Antibody Fv variants against corrinoid adenosyltransferase

Target, corrinoid adenosyltransferase from Bacillota (residues written without a prefix): MSKIYTKTGDKGTTSLFGGSRVNKDSLKVEAYGTIDEVISYIGVAYSKIDVKELKEELNHIQKRLFTLGAELASDEKGMTYLKDLISKEDIESLEKLTDKYMDIAGPMTEFVIPGKNEASAHLHVARTIVRRAERRMVTLNAEQGLREEIRKYTNRLSDTLFAMARYLEETK

Starting Fv (heavy chain H: and light chain L:, each numbered sequentially): VH: EVQLVESGGGLVQPGGSLRLSCAASGYTFTKYYMNWVRQAPGKGLEWVGMIDPEKGETRYNQKFKDRFTISVDKSKNTLYLQMNSLRAEDTAVYYCARGSEYEDSNSFAYWGQGTLVTVSS VL: DIQMTQSPSSLSASVGDRVTITCRASKTILEEFAWYQQKPGKAPKLLIYSADRLQSGVPSRFSGSGSGTDFTLTISSLQPEDFATYYCQQDVRKLSTFGQGTKVEIK

Predicted structure:
């Protein structure tokens, strides 16, 4: 039974799924660390929302981001063991959510001002962290290659979180 | 106890103006959206508009946008409806209604008893 | 804007009957939906908010259901005091629209 800590992290390195050791500040560690931050911050927003369908959708997004993060945390050997990957259908699901929430929220009539309500403010923070994750992924892709689906999902997620925040601002 | 009391209704000629008041008590006035809803005799409910009493932001049924203005006096906990260019079809009972708390449900749990406006020559 | 179409416009039923009233929105909505009861000469009374949540003090024989564009108010066992007109309401983006109403008459 594994302990929550391994002491190998004390040397400034960590393990990828598949067994490779890398520095904690490596491109992969930066990318999946930022995704872990996104999952956590969506959780903060989730705790402030009382719209049942929106909460279910955010929880599903967290689960898909866990899958995305597992791929980022994998070396070549680890990739061979993954049974679930971010798909084109996942990307399309985000596009549909964005369209749904933008349609409900309606036309933009003024510039967005973060902090209009607490839940939407947290979604905007999560959105900015997603944008940072995307920048990490651009760098990682240039150095090592990355499946297009991961970058596209992350890009679309920024739009989806914006649309959900707008829904809250316009309806709550 | 939450109370909403409309006043200012009465008889007015076509083309005239009238200001309705809704005195609110028993709660923190600026925490809840406030609405005007009307009902012509024998007809259904028709939403007129709303105001955020804290920020002063308003939204209107487009039917009334050019003729009706919603406002508040926070120091008096009072909601107003200014009606201009009145027409016979504006004859109705006018209700004020409190929405739910900010960031909660979008429903009207508290209503006044209404004030009758009659537009007739 | 979002139009709300109620049906039927009126109905007659006996005490103890199960009564169902429907409301269709012209566009998809999430939970910005409510049901009201109004008796002659009285202000409307909130029954159901957020599509399916029962307002405090409302008898449990009333229930709401639906999502998207189709919503239903059910009275499981009609009582004499349930003679009234019922209205649905959407409030998406704080731009409310009421249905035209359903009059429930006791046979």
């Amino acid at each position: 039974m594994s302990k929550i800590y391994t002491k190998t992290g004390d040397k400034g390195t960590t393990s990828l799924f598949g067994g490779s050791r890398v520095n904690k500040d490596s491109l992969k560690v930066e990318a999946y660390g930022t995704i872990d931050e996104v999952i956590s911050y969506i959780g903060v927003a989730y705790s402030k929302i009382d719209v049942k369908e929106l909460k279910e959708e955010l929880n599903h997004i967290q689960k898909r981001l866990f899958t995305l993060g597992a791929e980022l945390a994998s070396d070549e050997k680890g990739m061979t063991y993954l049974k679930d990957l971010i798909s084109k259908e996942d990307i399309e699901s985000l596009e549909k959510l964005t369209d749904k929430y933008m349609d409900i929220a309606g036309p933009m009539t003024e510039f967005v001002i973060p902090g209009k309500n607490e839940a939407s403010a947290h979604l905007h923070v999560a959105r900015t962290i997603v944008r940072r994750a995307e920048r990490r992924m651009v760098t990682l892709n240039a150095e090592q290659g990355l499946r297009e689906e991961i970058r596209k999902y992350t890009n679309r997620l920024s739009d989806t979180l914006f649309a959900m925040a707008r829904y809250l601002e316009e309806t709550k | 106890e939450v109370q909403l009391v409309e006043s200012g209704g009465g008889l007015v000629q076509p083309g005239g103006s009238l200001r309705l008041s809704c005195a609110a008590s028993g709660y923190t006035f600026t925490k809840y959206y406030m609405n005007w809803v009307r009902q012509a005799p024998g007809k259904g409910l028709e939403w007129v508009g709303m105001i955020d009493p804290e920020k002063g932001e308003t939204r209107y049924n487009q039917k009334f946008k050019d003729r009706f203005t919603i406002s508040v006096d926070k120091s008096k906990n009072t909601l107003y409806l200014q009606m201009n260019s009145l027409r016979a079809e504006d004859t109705a009972v006018y209700y004020c209604a409190r929405g739910s708390e900010y960031e909660d449900s979008n429903s009207f749990a508290y209503w006044g008893q209404g004030t009758l406006v009659t537009v007739s020559s | 804007d979002i139009q709300m179409t109620q049906s039927p416009s009126s109905l007659s039923a006996s005490v103890g009957d199960r009564v169902t009233i429907t409301c269709r929105a012209s566009k998809t909505i999430l939970e910005e939906f409510a049901w009201y009861q109004q008796k002659p000469g009285k202000a409307p009374k909130l029954l159901i908010y957020s599509a399916d949540r029962l307002q405090s003090g409302v008898p449990s024989r009333f229930s709401g259901s639906g999502s998207g564009t189709d919503f239903t108010l059910t009275i499981s066992s009609l009582q004499p005091e349930d003679f009234a007109t019922y209205y649905c309401q959407q409030d998406v983006r704080k731009l409310s629209t009421f249905g035209q109403g359903t009059k429930v008459e006791i046979k």

All structures and binding effects described here were predicted by computation, and none was measured in an experiment.

The first variant combined H:E103D with L:R53S and came out behind the starting design in the prediction, so the start remained the reference. H:E103 had rested against N117, and L:R53 had formed a salt bridge with D50. The variant could not be placed reliably, but serine cannot replace that charge pair, which may have contributed.

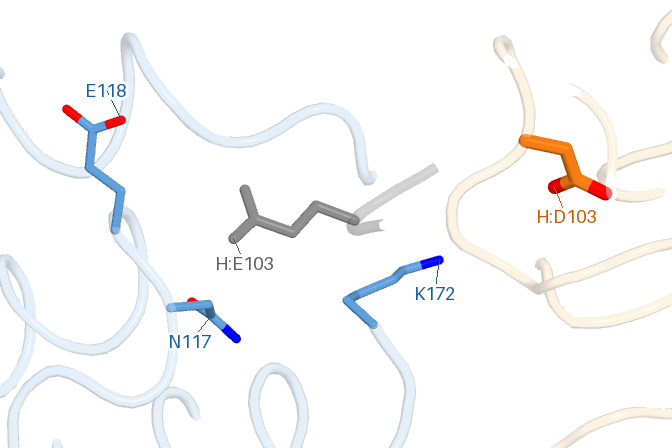
H:E103D laid onto the reference pose near N117, E118 and K172, with the old side chain gray, the new one orange and target residues blue. These views use one predicted model apiece and draw its polar contacts as dashes; the text goes by what most predictions agree on, which may be fewer bonds.

With H:D104N and L:K94R, the modelled interaction got stronger, and this variant became the reference. The neutral H:N104 only grazed K172, but it removed a negative charge beside D50, plausibly easing repulsion. L:R94 hydrogen-bonded to the backbone of K172 rather than T171, although it approached the like-charged K116. L:R53 also gained a hydrogen bond to the D50 backbone.

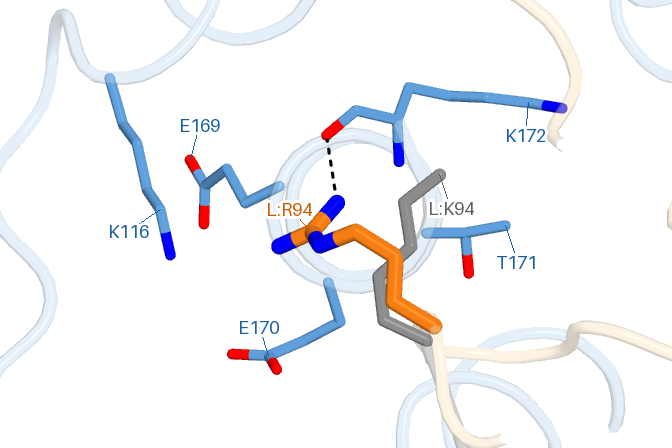
L:K94R with K116 and the target stretch from E169 to K172.

H:E103P, L:D52N and L:R93S together were predicted to destabilize the complex greatly and were dropped. In the reference, H:E103 hydrogen-bonded to the E118 backbone, L:D52 paired with K52, and L:R93 bonded to the I104 backbone while lying against A105, G106 and E170. No dependable pose emerged, so the cost could not be traced to one edit.

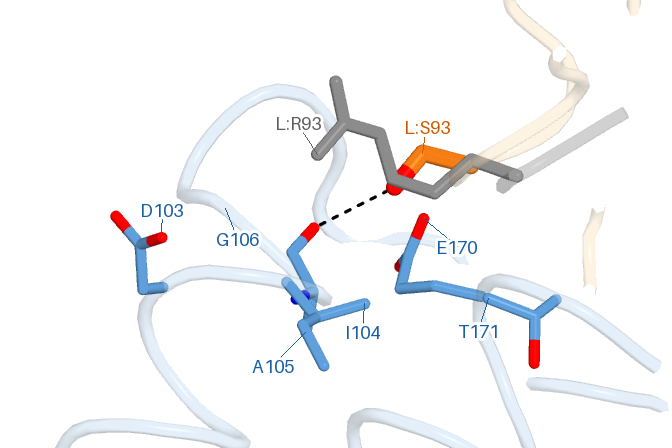
L:R93S with target residues D103 to G106, E170 and T171.

A variant carrying H:K55D, H:E57K and H:Y102R came out ahead in the prediction and became the reference. None of the old residues had touched the target consistently. H:D55 now formed a salt bridge with K116, while H:K57 brushed E110 and H:R102 brushed K116 and K172. Elsewhere, L:R94 was no longer close to K116, and H:E103 lost its contact with N117. Better charge matching around K116 was the likeliest explanation.

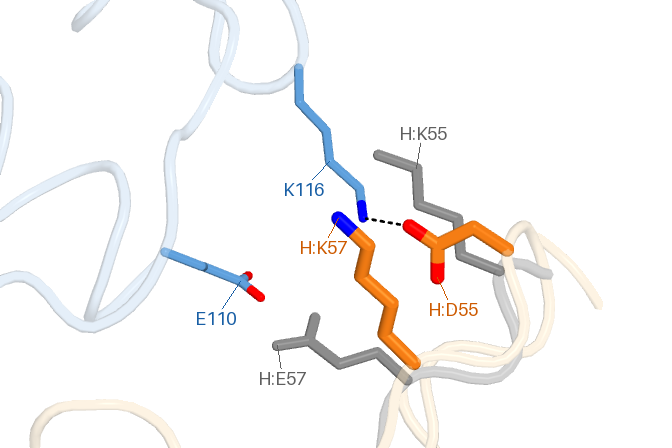
H:E57K and H:K55D with target residues E110 and K116.

After H:E103P, H:N104Q and L:E32P, the modelled interaction was much weaker, and the reference stood. H:N104 had held no steady contact, but H:E103 had bonded to the E118 backbone, and L:E32 had hydrogen-bonded to Y167, touched T171 and paired with K172. The new placement was uncertain. Proline cannot make those polar contacts and may also have distorted both loops.

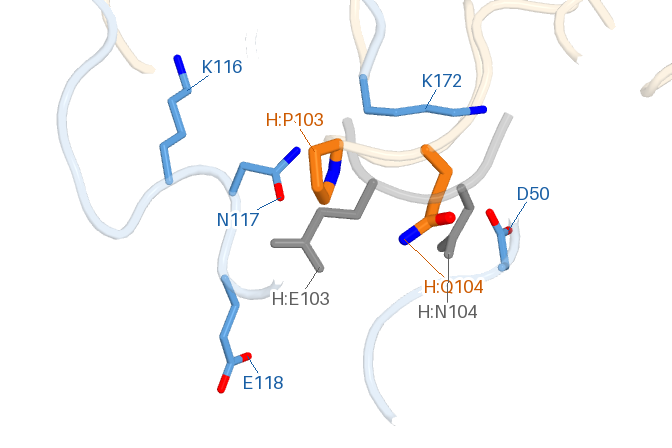
H:E103P and H:N104Q with D50, K116 to E118 and K172 of the target.

H:N106K with L:V92L left the prediction about level, and neither edit was kept. The larger L:L92 settled against I104 and Y167, where valine had made only light contact with I104 and T171. H:K106, however, lost the asparagine's hydrogen bonds to K172 and the T171 backbone. The added packing may have offset the polar loss.

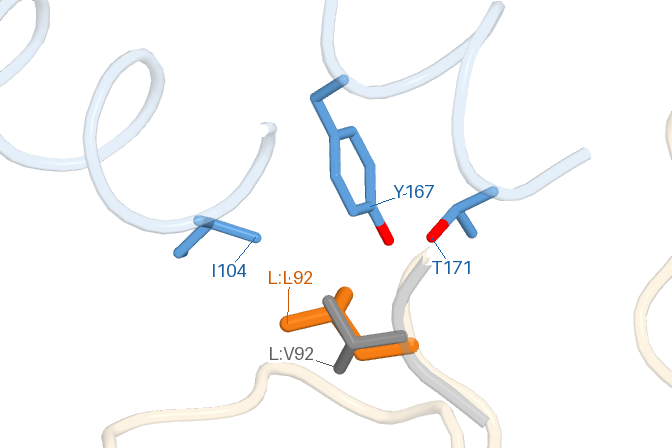
L:V92L with target residues I104, Y167 and T171.

The pair L:L30I and L:D91I fell far behind in the prediction and was discarded. L:L30 had nestled against Y101, I104 and Y167, whereas L:D91 had only skimmed T171. No trustworthy pose was found. Isoleucine branches closer to the backbone than leucine and may have fitted this hydrophobic patch poorly, though the other edit could also have mattered.

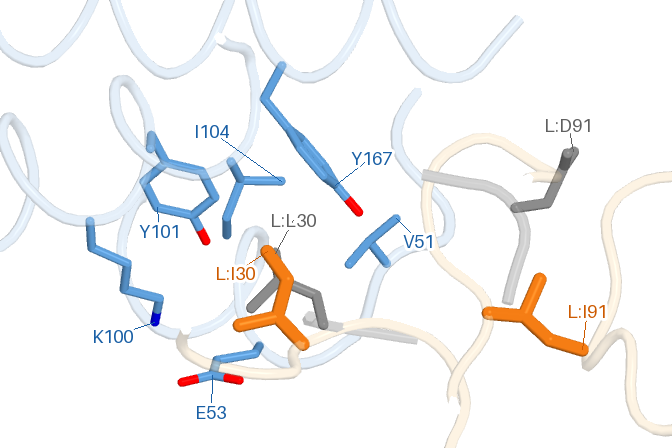
L:L30I and L:D91I with target residues including V51, Y101, I104 and Y167.

Introducing H:D52N and H:R102N made the modelled interaction much weaker, so the reference was retained. Neither asparagine kept a steady contact. H:R102 had been marginal, but H:D52 had formed a salt bridge with K116. The H:D55 bridge to K116 vanished too, as did hydrogen bonds from H:Y33 and H:R59 to the target backbone. New L:R93 contacts with A105, P107 and E170 apparently did not compensate.

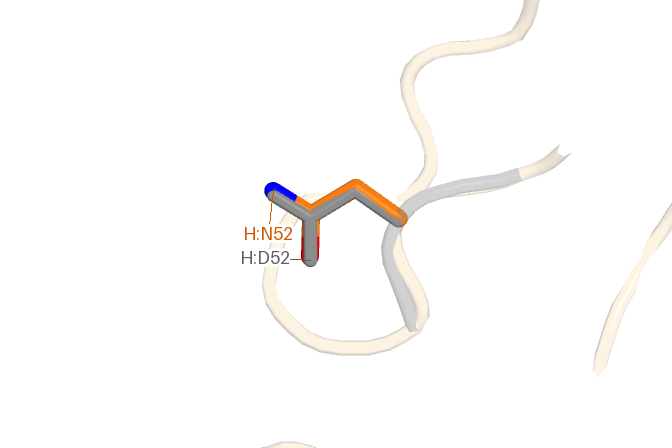
H:D52N, with the old binder laid onto the new pose.

H:N106Q and L:D91S were predicted to stabilize the complex and were carried forward. The contacts did not explain this: H:Q106 gave up the hydrogen bonds to T171 and K172 for a glancing touch on T171, and L:S91 skimmed T171 just as the aspartate had.

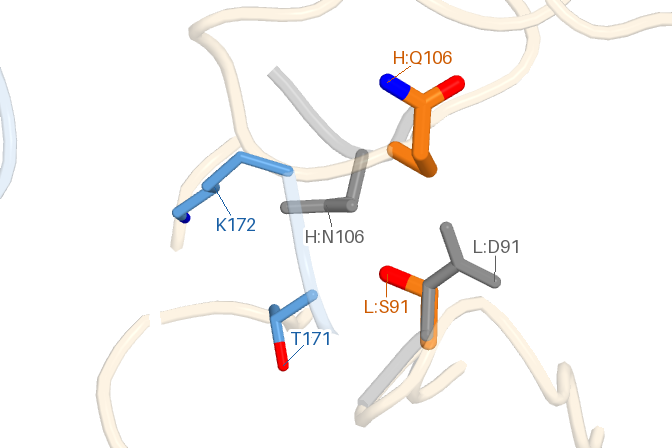
H:N106Q and L:D91S with target residues T171 and K172.

The next variant, H:D55K with H:E101N, came out behind in the prediction and was set aside. Neither H:E101 nor H:N101 engaged the target steadily, while restoring H:K55 removed the salt bridge to K116, again suggesting that an acid suited this spot. Hydrogen bonds from H:Y33 and H:R59 to the target backbone and the L:E32 bridge to K172 were also lost.

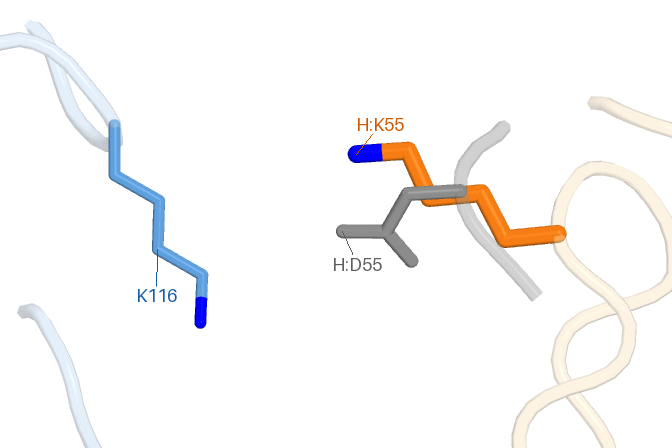
H:D55K with target residue K116.

Combining L:E31L with L:V92L was predicted to destabilize the complex severely, leaving the reference unchanged. L:E31 had lain against V51 and paired with K172, and L:V92 had touched I104. The variant's position was unresolved. Since L:V92L had appeared earlier in a level variant, loss of the glutamate was the more likely cause.

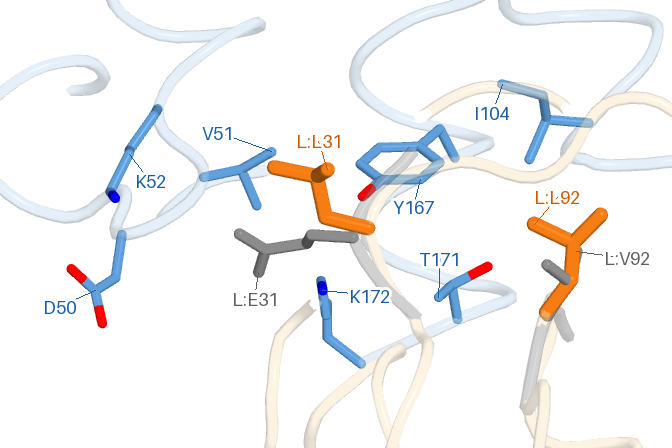
L:E31L and L:V92L laid onto the reference pose near V51, I104, Y167 and K172.

With H:N104Y and L:L30A, the design fell far behind in the prediction and was not kept. H:N104 had only brushed D50, T171 and K172, while L:L30 had covered Y101, I104 and Y167. Alanine probably left that patch underfilled, and tyrosine may have crowded its site, but there was no reliable pose to check.

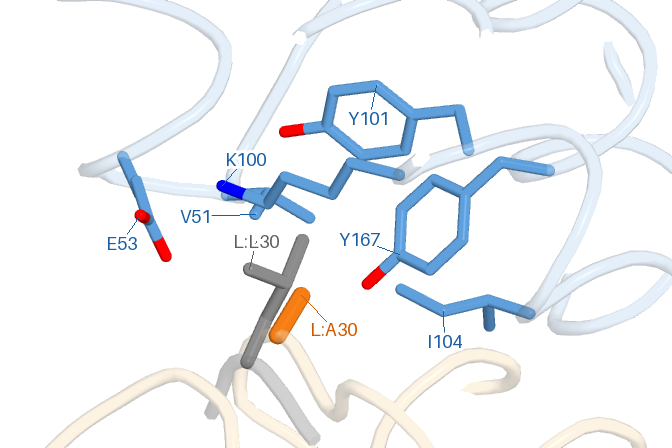
L:L30A with target residues including Y101, I104 and Y167.

L:L30N and L:R94S made the modelled interaction far weaker and were dropped. Again the binder had no well-defined placement. Asparagine would put a polar amide on the hydrophobic patch, and serine was probably too short to reproduce the hydrogen bonds from L:R94 to the backbone of E169, E170 and K172.

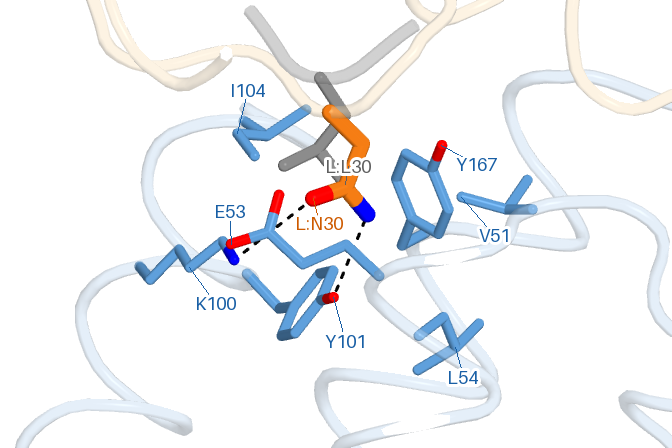
L:L30N with target residues including L54, Y101, I104 and Y167.

A variant with L:L30V, L:V92A and L:R94N came out far behind in the prediction, and the reference held. The pose shifted. L:V30 touched E53 and Y167 but lost Y101 and I104, and L:A92 also lost I104. L:N94 met F111 and kept only the K172 backbone bond. The smaller side chains seemed unable to hold the light chain against I104.

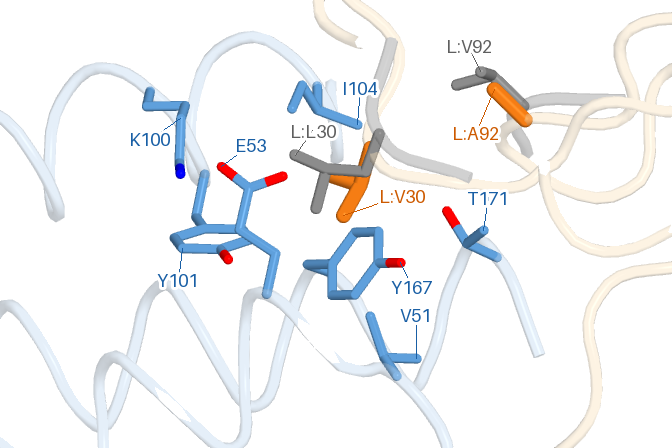
L:L30V and L:V92A with target residues including E53, Y101, I104, Y167 and T171.

Following L:F33L, L:D52S and L:R53K, the modelled interaction got stronger, giving a new reference. L:L33, like the phenylalanine, made no steady contact, and L:S52 gave up the salt bridge to K52. L:K53 kept the bridge to D50, losing the backbone hydrogen bond but also the arginine's closeness to the like-charged K52. Elsewhere, L:K27 paired with D103, L:T28 met I104 and H:E103 regained N117, while L:E31 lost its bridge to K172. The benefit may have come from these combined adjustments.

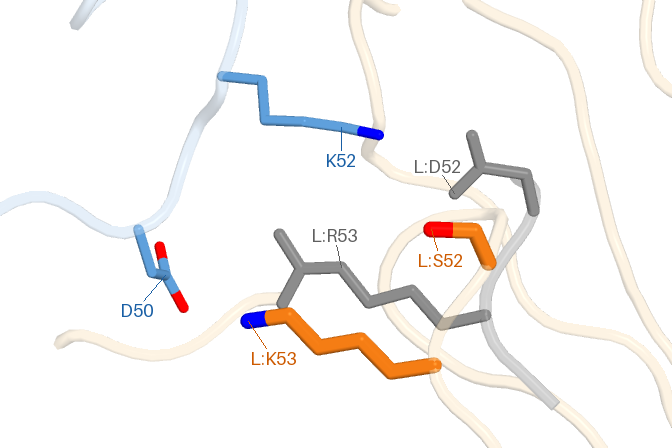
L:R53K and L:D52S with target residues D50 and K52.

H:E103D, H:N104S and L:R94K left the predicted interaction essentially unchanged and were not adopted. H:D103 kept the contacts with N117 and E118, H:S104 stayed peripheral, and L:K94 still bonded to the backbone of E169, E170 and K172. Similar chemistry appeared to do the same job.

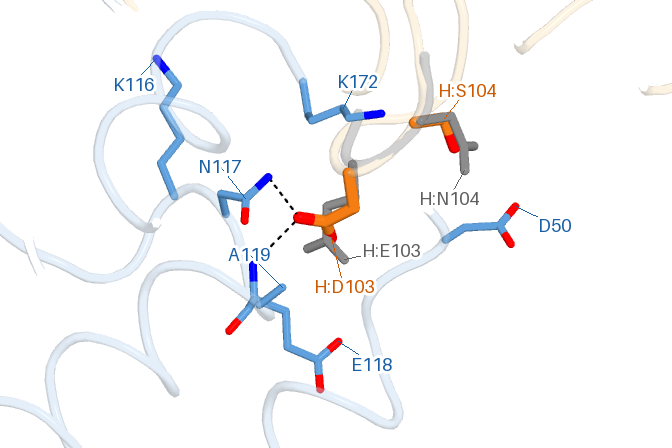
H:E103D and H:N104S with target residues including D50, N117, E118 and K172.

L:E32Q with L:R93K was predicted to destabilize the complex greatly and was rejected. L:E32 had engaged Y167, T171 and K172, while L:R93 had lain along I104, A105 and G106. No pose was firm enough to interpret. Glutamine lacks the charge for the K172 bridge and lysine lacks arginine's flat guanidinium group, so either edit could have been responsible.

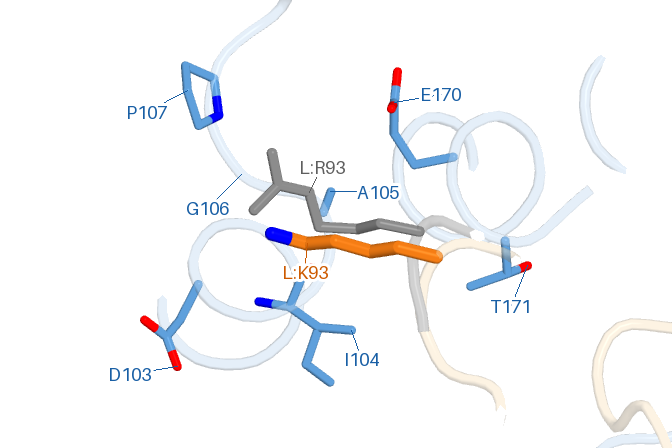
L:R93K with target residues D103 to P107, E170 and T171.

The best design overall carried H:K55D, H:E57K, H:Y102R, H:D104N, H:N106Q, L:F33L, L:D52S, L:R53K, L:D91S and L:K94R. It came out far ahead of the start in the prediction, with a confidently modelled interface.

Final Fv: VH: EVQLVESGGGLVQPGGSLRLSCAASGYTFTKYYMNWVRQAPGKGLEWVGMIDPEDGKTRYNQKFKDRFTISVDKSKNTLYLQMNSLRAEDTAVYYCARGSERENSQSFAYWGQGTLVTVSS VL: DIQMTQSPSSLSASVGDRVTITCRASKTILEELAWYQQKPGKAPKLLIYSASKLQSGVPSRFSGSGSGTDFTLTISSLQPEDFATYYCQQSVRRLSTFGQGTKVEIK

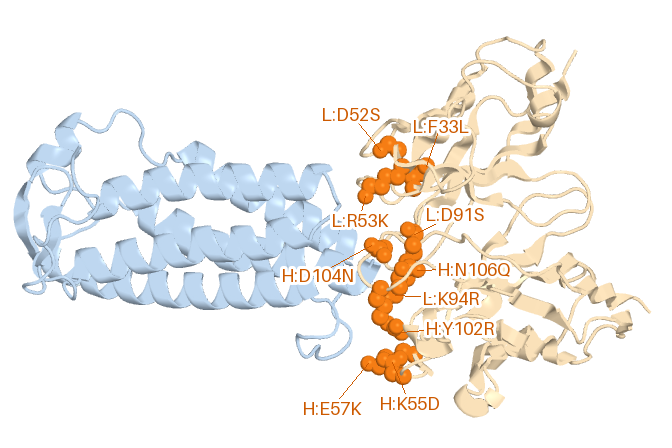
The final complex, with the target pale blue, the binder pale orange and side chains that differ from the start as orange spheres.

The predictions favored a hydrophobic anchor surrounded by matched charges, although edits always came in groups and each position's role remained an inference. The anchor was leucine at L:30 against Y101, I104 and Y167, supported by L:V92 and L:R93 at I104. Acids were favored at H:52 and H:55 facing K116, and at L:32 facing K172. Basic side chains at L:53 and H:59 met D50 and E170, while a long hydrogen-bond donor at L:94, arginine or lysine, joined H:Y33 in holding the target's C-terminal backbone.

The predictions disfavored variants with a smaller, polar or beta-branched residue at L:30, prolines in the contacting loops, a replacement for L:R93, or loss of the acids at H:52, H:55, L:31 or L:32. They also leaned toward a neutral residue rather than an acid at H:104, near D50.